The target is a bacterial CBS domain-containing protein.

Target sequence: MPKVRDLMTRRVECIGADETLEVAARRLRDLDVGALPVLAPDGDLAGMLTDRDIVIRGIAEGSDARSERVGAIAARPPVTIDPEATIENAIALMEGRRVRRLPVIQEGRLVGILAQADVARYYATYRVGELIAFISQ

Starting nanobody (numbered sequentially, like the target): DVQLQESGGGLVQAGGSLRLSCAASGSITDFIIIGWWRQAPGKEREFVARIINGTQIGLADSVKGRFTISIDSAENTLALQMNRLKPEDTAVYYCFAQLGDRYWGQGTQVTVSS

Predicted complex (target, then binder):
Amino acid sequence: MPKVRDLMTRRVECIGADETLEVAARRLRDLDVGALPVLAPDGDLAGMLTDRDIVIRGIAEGSDARSERVGAIAARPPVTIDPEATIENAIALMEGRRVRRLPVIQEGRLVGILAQADVARYYATYRVGELIAFISQ
Amino acid sequence: DVQLQESGGGLVQAGGSLRLSCAASGSITDFIIIGWWRQAPGKEREFVARIINGTQIGLADSVKGRFTISIDSAENTLALQMNRLKPEDTAVYYCFAQLGDRYWGQGTQVTVSS
């Protein structure tokens, strides 16, 4: 059974907490992802920002996307996982916390990101029978 | 393993300028974070400037308007242009990079005399 580190992406695309919601929205669109890890000015993981957060916590609350900052909206604390965790643990965490992407943290450092699609791709490629069972639940 | 090599430090009069450079052994655009931290005698190491994913520039409030951070992709170097230097900018300046692991240079001394 693979570990999170075996499926994670190491070159994580992130958004700075001091960037505007407009910049964040453009990055989400251009990267074709629904969520970005948020980094504090010093580079530490500070939270997670979804396209839904921009709509619900930003726009719906009357924020100006050109001036409101990612750090003001981002979900805190971020839901994270250890690189040595099993993929089964990652799936349970994604389901239980209703997130599709998990920043991977080792010793306080962002070492990767695991997306639901990465897990699904593994099962589709190597474990077709288990993927079918997983989807049917 | 990533190697980072700083250069460009030295002694300068207050109000003067210096340009620091950091050469990286790996592709500098691959790092999630690359930037500059500094440490003055008897103080904790502090953030100066960094770039996230090659494009998102951040600067400490104490240096905004005076310092500029940039990447030279052709030379595979990170630069810190320091203008209007003050005695309180005196410190050892460290190049920092992160891609999972964190990498530090050995530091370059910047001394600003009044």

All structures and binding effects described here are computed predictions; none was measured in a laboratory.

What does G100L, in the nanobody's CDR3, do to the starting design?

Result: The replacement is predicted to be strongly deleterious. G100 only grazes target R109, L110 and V111, and with leucine there the model cannot place the binder reliably. Leucine may be too long, or the loop may need glycine's flexibility.

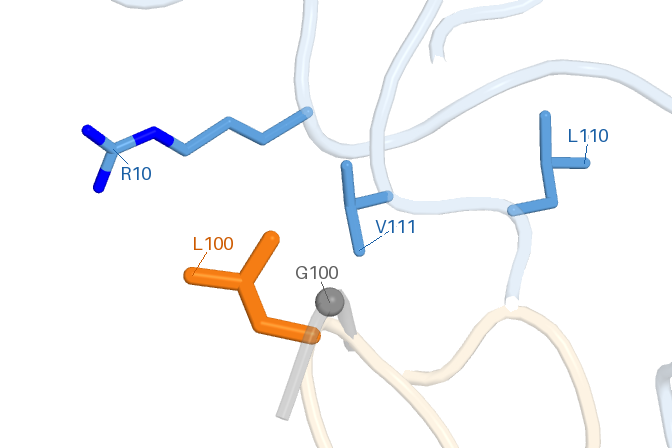
G100L beside target R10, L110 and V111, with the old side chain gray, the new one orange and target residues blue. Each close-up shows one of several predicted models, with close polar atoms joined by dashes; the text counts only contacts that most of the models share.

How does N53K, in CDR2, compare with the parent sequence, the best design so far?

Result: This mutant is much less likely to bind, by the model. N53 hydrogen-bonds to target R27 and the backbone of V12 and C14, and rests against E13. The mutant has no convincing binding position. Lysine probably cannot reproduce the short amide's bonds, and it brings positive charge near R27.

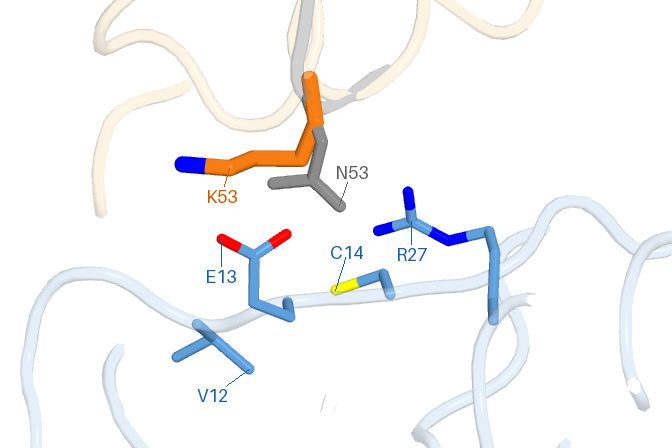
N53K with target V12, E13, C14 and R27.

What happens with D30L+G58Q+G100N+R102H, spread across the CDRs?

Result: The set is expected to hurt badly. In the parent sequence, D30 and R102 form salt bridges with target R11 and D44 respectively, while both glycines lie at the interface's edge. The mutant's placement is uncertain. Lost charge pairing could contribute, but no single replacement can be blamed.

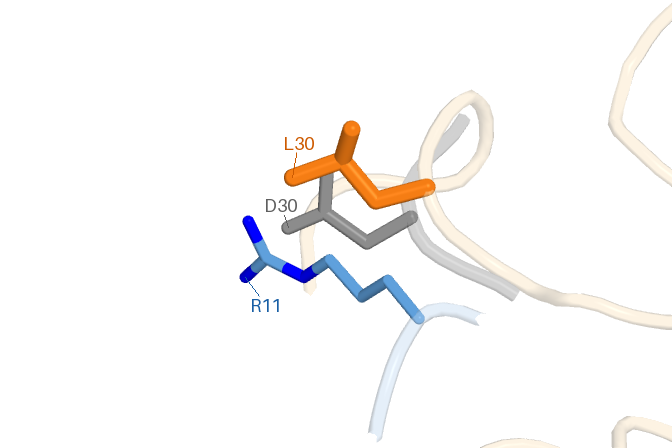
D30L near target R11, with the mutant overlaid on the earlier pose.

And R50Y, in CDR2?

Result: It is predicted to be very harmful. R50 forms a salt bridge with target D18, and the tyrosine mutant yields no dependable complex. An uncharged ring cannot supply that pairing, which suggests this acidic spot favors a positive partner.

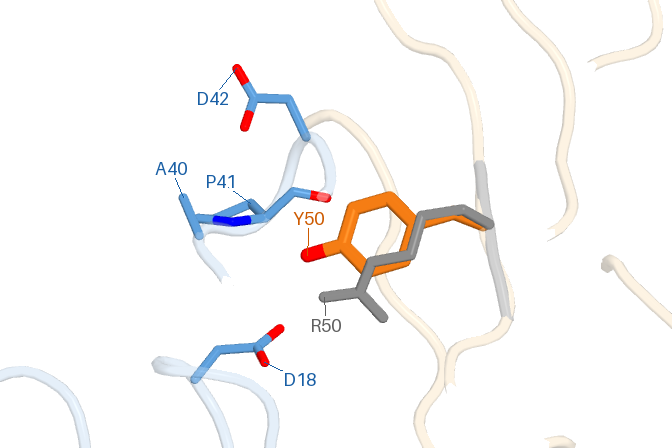
R50Y overlaid on the earlier pose, with target D18, A40, P41 and D42.

How does phenylalanine fare at position 53, in N53F?

Result: By the model, binding becomes far less likely. No reliable arrangement emerges. Phenylalanine has no polar side-chain atoms, so it presumably leaves the target's V12 and C14 backbone and R27 without the partner they had in asparagine.

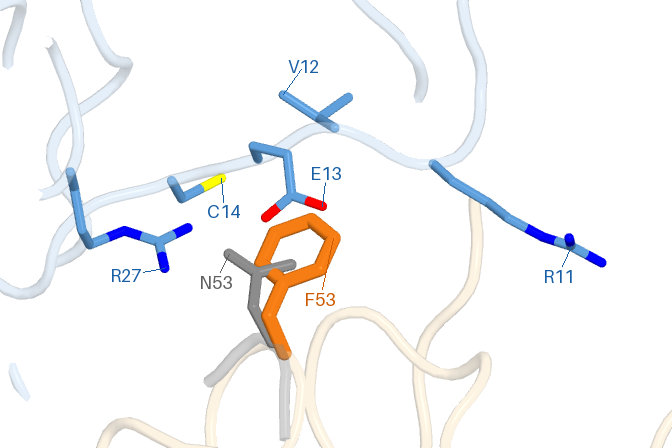
N53F overlaid on the earlier pose, with target R11 to C14 and R27.

What is the effect of I32W+R50Y+N53Y+G100M?

Result: A large deleterious effect is predicted. The model finds no trustworthy fit after the replacement of I32, which leans on target V12, along with the D18 partner R50, the hydrogen-bonding N53 and the small G100. R50Y was already damaging alone, so this mutant says little about the others.

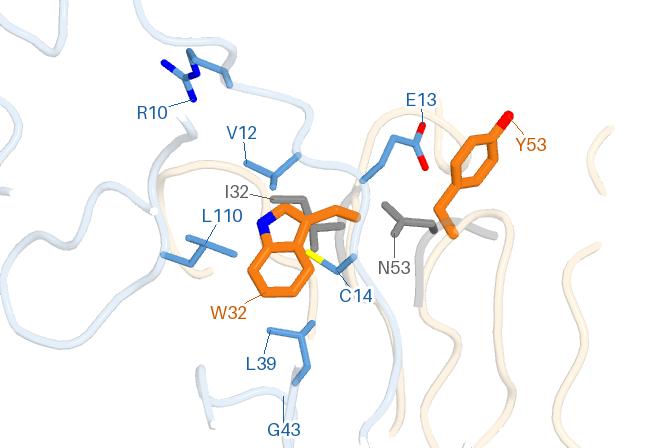
N53Y and I32W overlaid on the earlier pose, with target residues including V12, E13, C14 and L39.

What about I32L+R102S, in CDR1 and CDR3?

Result: The pair is expected to hurt substantially. I32 touches target V12, while R102 lies against R109 and pairs with D44; where the mutant would sit is unclear. Serine lacks the reach and charge for that salt bridge, although leucine's different branching could also matter.

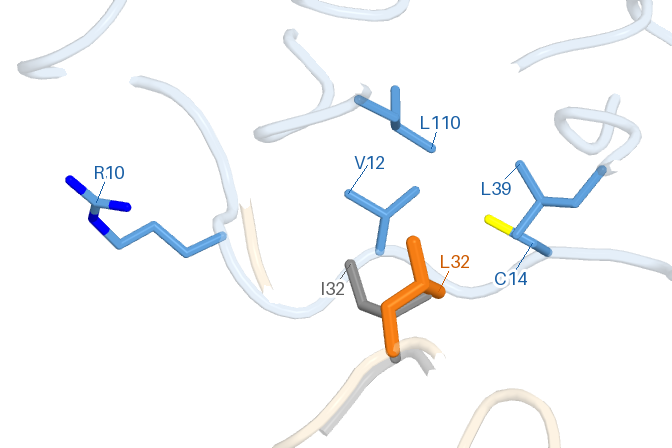
I32L with target R10, V12, C14, L39 and L110.

What follows from Q98L+R102K, both in CDR3?

Result: The pair is predicted to be beneficial, and it enters the parent sequence. Q98 only brushed target L110, whereas L98 packs against G43. K102 gives up arginine's contact with R109 but keeps the D44 salt bridge, touches G43 and hydrogen-bonds to the D42 backbone.

Elsewhere, binder R50 gains a salt bridge with target E19, I52 meets C14 and F96 meets D42. Binder D30 and I32 lose their hold on target R11 and V12. A closer fit to the D42–D44 loop may outweigh those losses, though the two replacements cannot be credited separately.

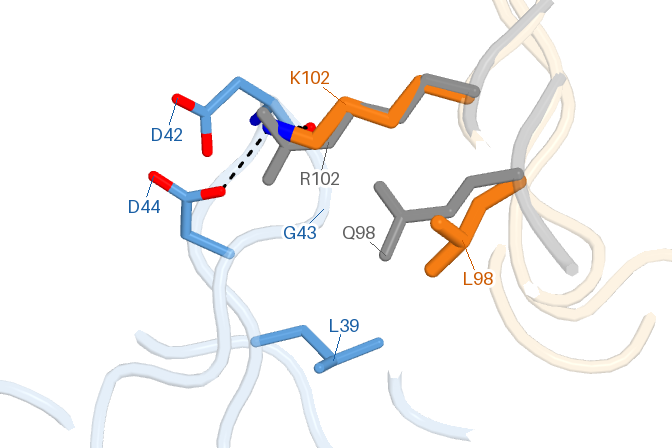
R102K and Q98L with target L39, D42, G43 and D44, the old binder overlaid on the new pose.

How does I33M, in CDR1, affect the new parent sequence?

Result: It is predicted to be helpful and is carried forward. Here I33 contacts target L39, while methionine reaches P41 and G43 as well. Its longer, flexible, nonpolar side chain probably follows this surface more closely.

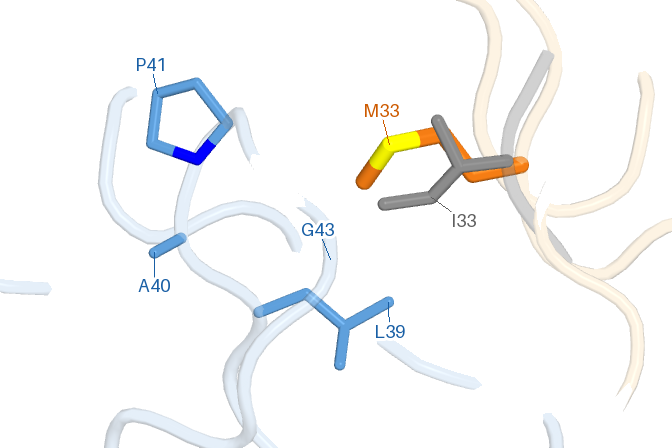
I33M with target L39, A40, P41 and G43.

What does T29L+G54A+Q56L+I57R do, in CDR1 and CDR2?

Result: The mutant is more likely to bind, by the model, and becomes the parent sequence. L56 keeps glutamine's packing against target I15 and R27 but loses its hydrogen bonds to the C14 and G16 backbone. L29 and A54 make no lasting target contact, and R57, like isoleucine before it, only skims E19. Leucine may suit the nonpolar I15, but the contacts do not clearly explain the gain.

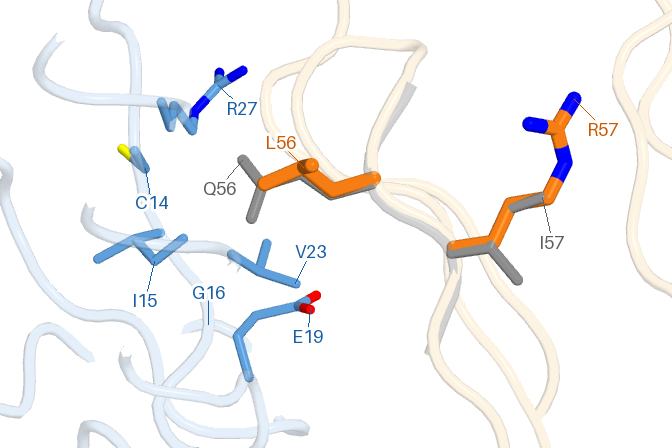
Q56L and I57R with target C14, I15, G16, E19, V23 and R27.

What happens when CDR3 takes K102N?

Result: The prediction is strongly deleterious. Lysine engages target D42, G43 and D44, whereas asparagine keeps no stable contact. Together with the histidine and serine mutants, this suggests that position 102 needs length and positive charge.

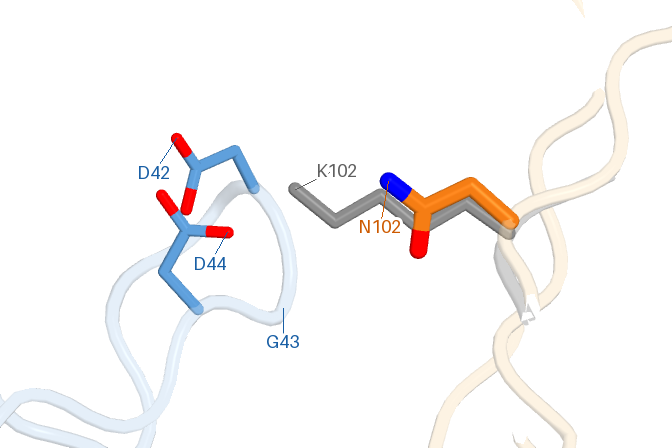
K102N with target D42, G43 and D44.

How does N53T+R57H+F96L+D101E compare?

Result: These replacements are predicted to be very harmful together. T53 hydrogen-bonds to target E13 and R27 but loses the V12 and C14 backbone bonds. E101 still touches R109, without the salt bridge D101 makes there. H57 remains marginal to E19, and L96 retains contact with D42.

Binder M33 also slips off target L39 and P41, while K102 gains a salt bridge with D42. The losses probably dominate, but their individual shares are unknown.

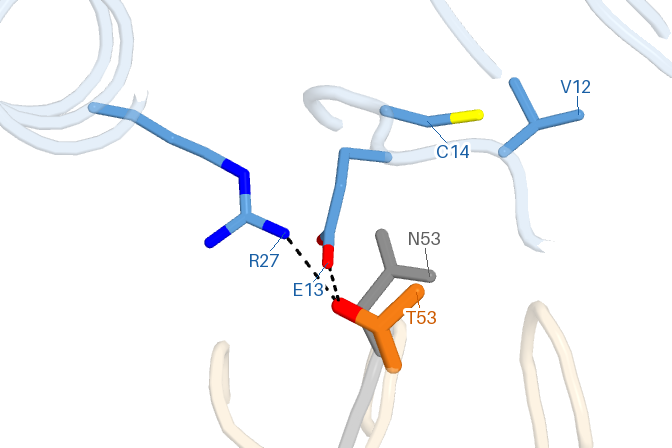
N53T with target V12, E13, C14 and R27.

What does valine do at position 100, in G100V?

Result: It is predicted to be neutral, and the parent sequence keeps glycine. Valine packs against target R109, which glycine merely grazed, but neighboring binder D101 loses its own packing there, so the effects may cancel. Glycine is evidently not indispensable in this setting, although leucine fared poorly in the starting design.

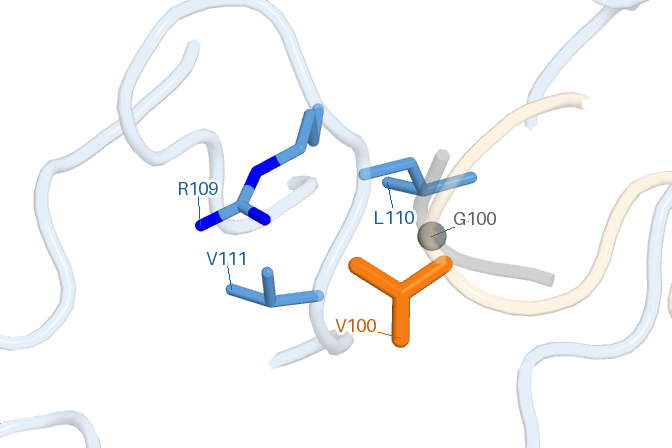
G100V with target R109, L110 and V111.

What comes of I32L+N53W+F96N+G100W?

Result: Binding is far less likely, by the model. I32 and G100 are peripheral in the parent sequence, but N53 bonds to the target backbone and F96 rests on target D42. The mutant cannot be positioned with confidence. Losing asparagine at 53 is a plausible cause, as is crowding by the tryptophans.

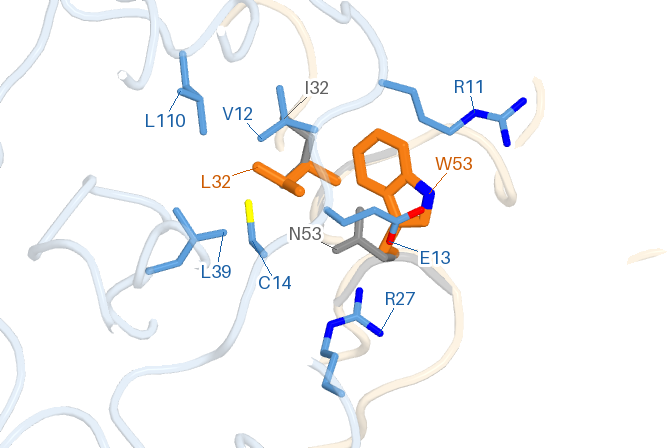
N53W and I32L overlaid on the earlier pose, with target R11 to C14, R27, L39 and L110.

And M33W+F96H, in CDR1 and CDR3?

Result: The combination is expected to hurt severely. M33 and F96 together cover the target's L39–G43 stretch, and the mutant gives no credible complex. Rigid tryptophan may not fit where methionine does, or the more polar histidine may be a poor substitute for phenylalanine.

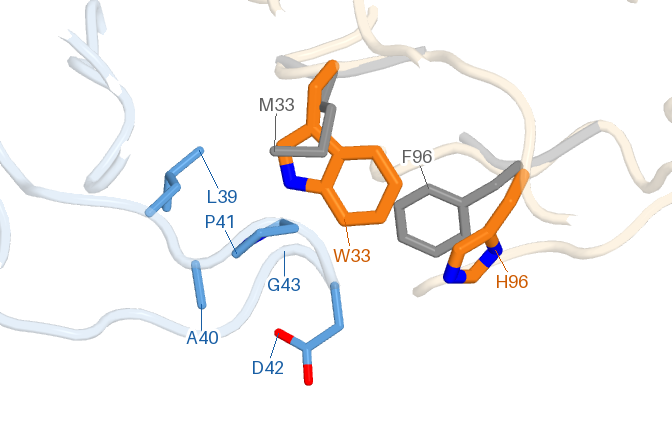
M33W and F96H overlaid on the earlier pose, with target L39 to G43.

The best design carries T29L+I33M+G54A+Q56L+I57R+Q98L+K102 in place of the original residues, the last arising from R102K. It has a confidently modelled interface and is predicted to be much more likely to bind than the starting nanobody.

Final sequence: DVQLQESGGGLVQAGGSLRLSCAASGSILDFIMIGWWRQAPGKEREFVARIINATLRGLADSVKGRFTISIDSAENTLALQMNRLKPEDTAVYYCFALLGDKYWGQGTQVTVSS

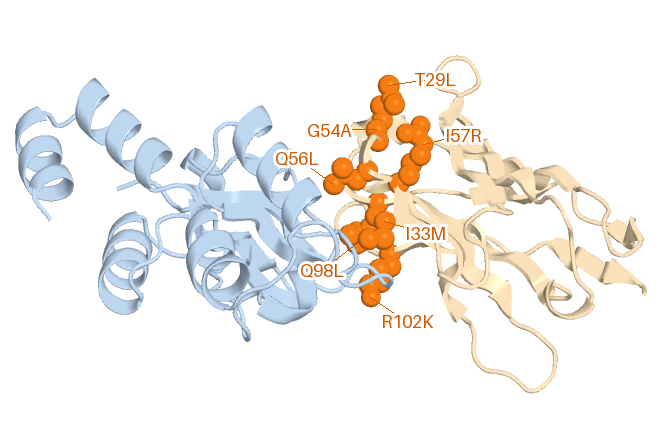
The final complex, with the target pale blue, the binder pale orange and side chains that differ from the start as orange spheres.

For this target, the predictions favor asparagine at binder position 53, bonding to target R27 and the V12 and C14 backbone. They also favor long, positive side chains facing acidic residues: R50 for target D18 and E19, and K102 for D44. Binder D101 supplies the opposite pairing with target R109.

Around the target's L39–G43 stretch, the favored surface is largely nonpolar, with flexible M33 supported by L98, F96 and framework W37 and F47. Binder I52 and L56 cover target C14 and I15. Framework K64 lies near the like-charged target R69, a possible weakness left untested.

The predictions argue against replacing N53 or removing the positive charge at 50 or 102. They also suggest avoiding side chains larger than valine at 100 and, on the weaker evidence of combined replacements, tryptophan at 32 or 33.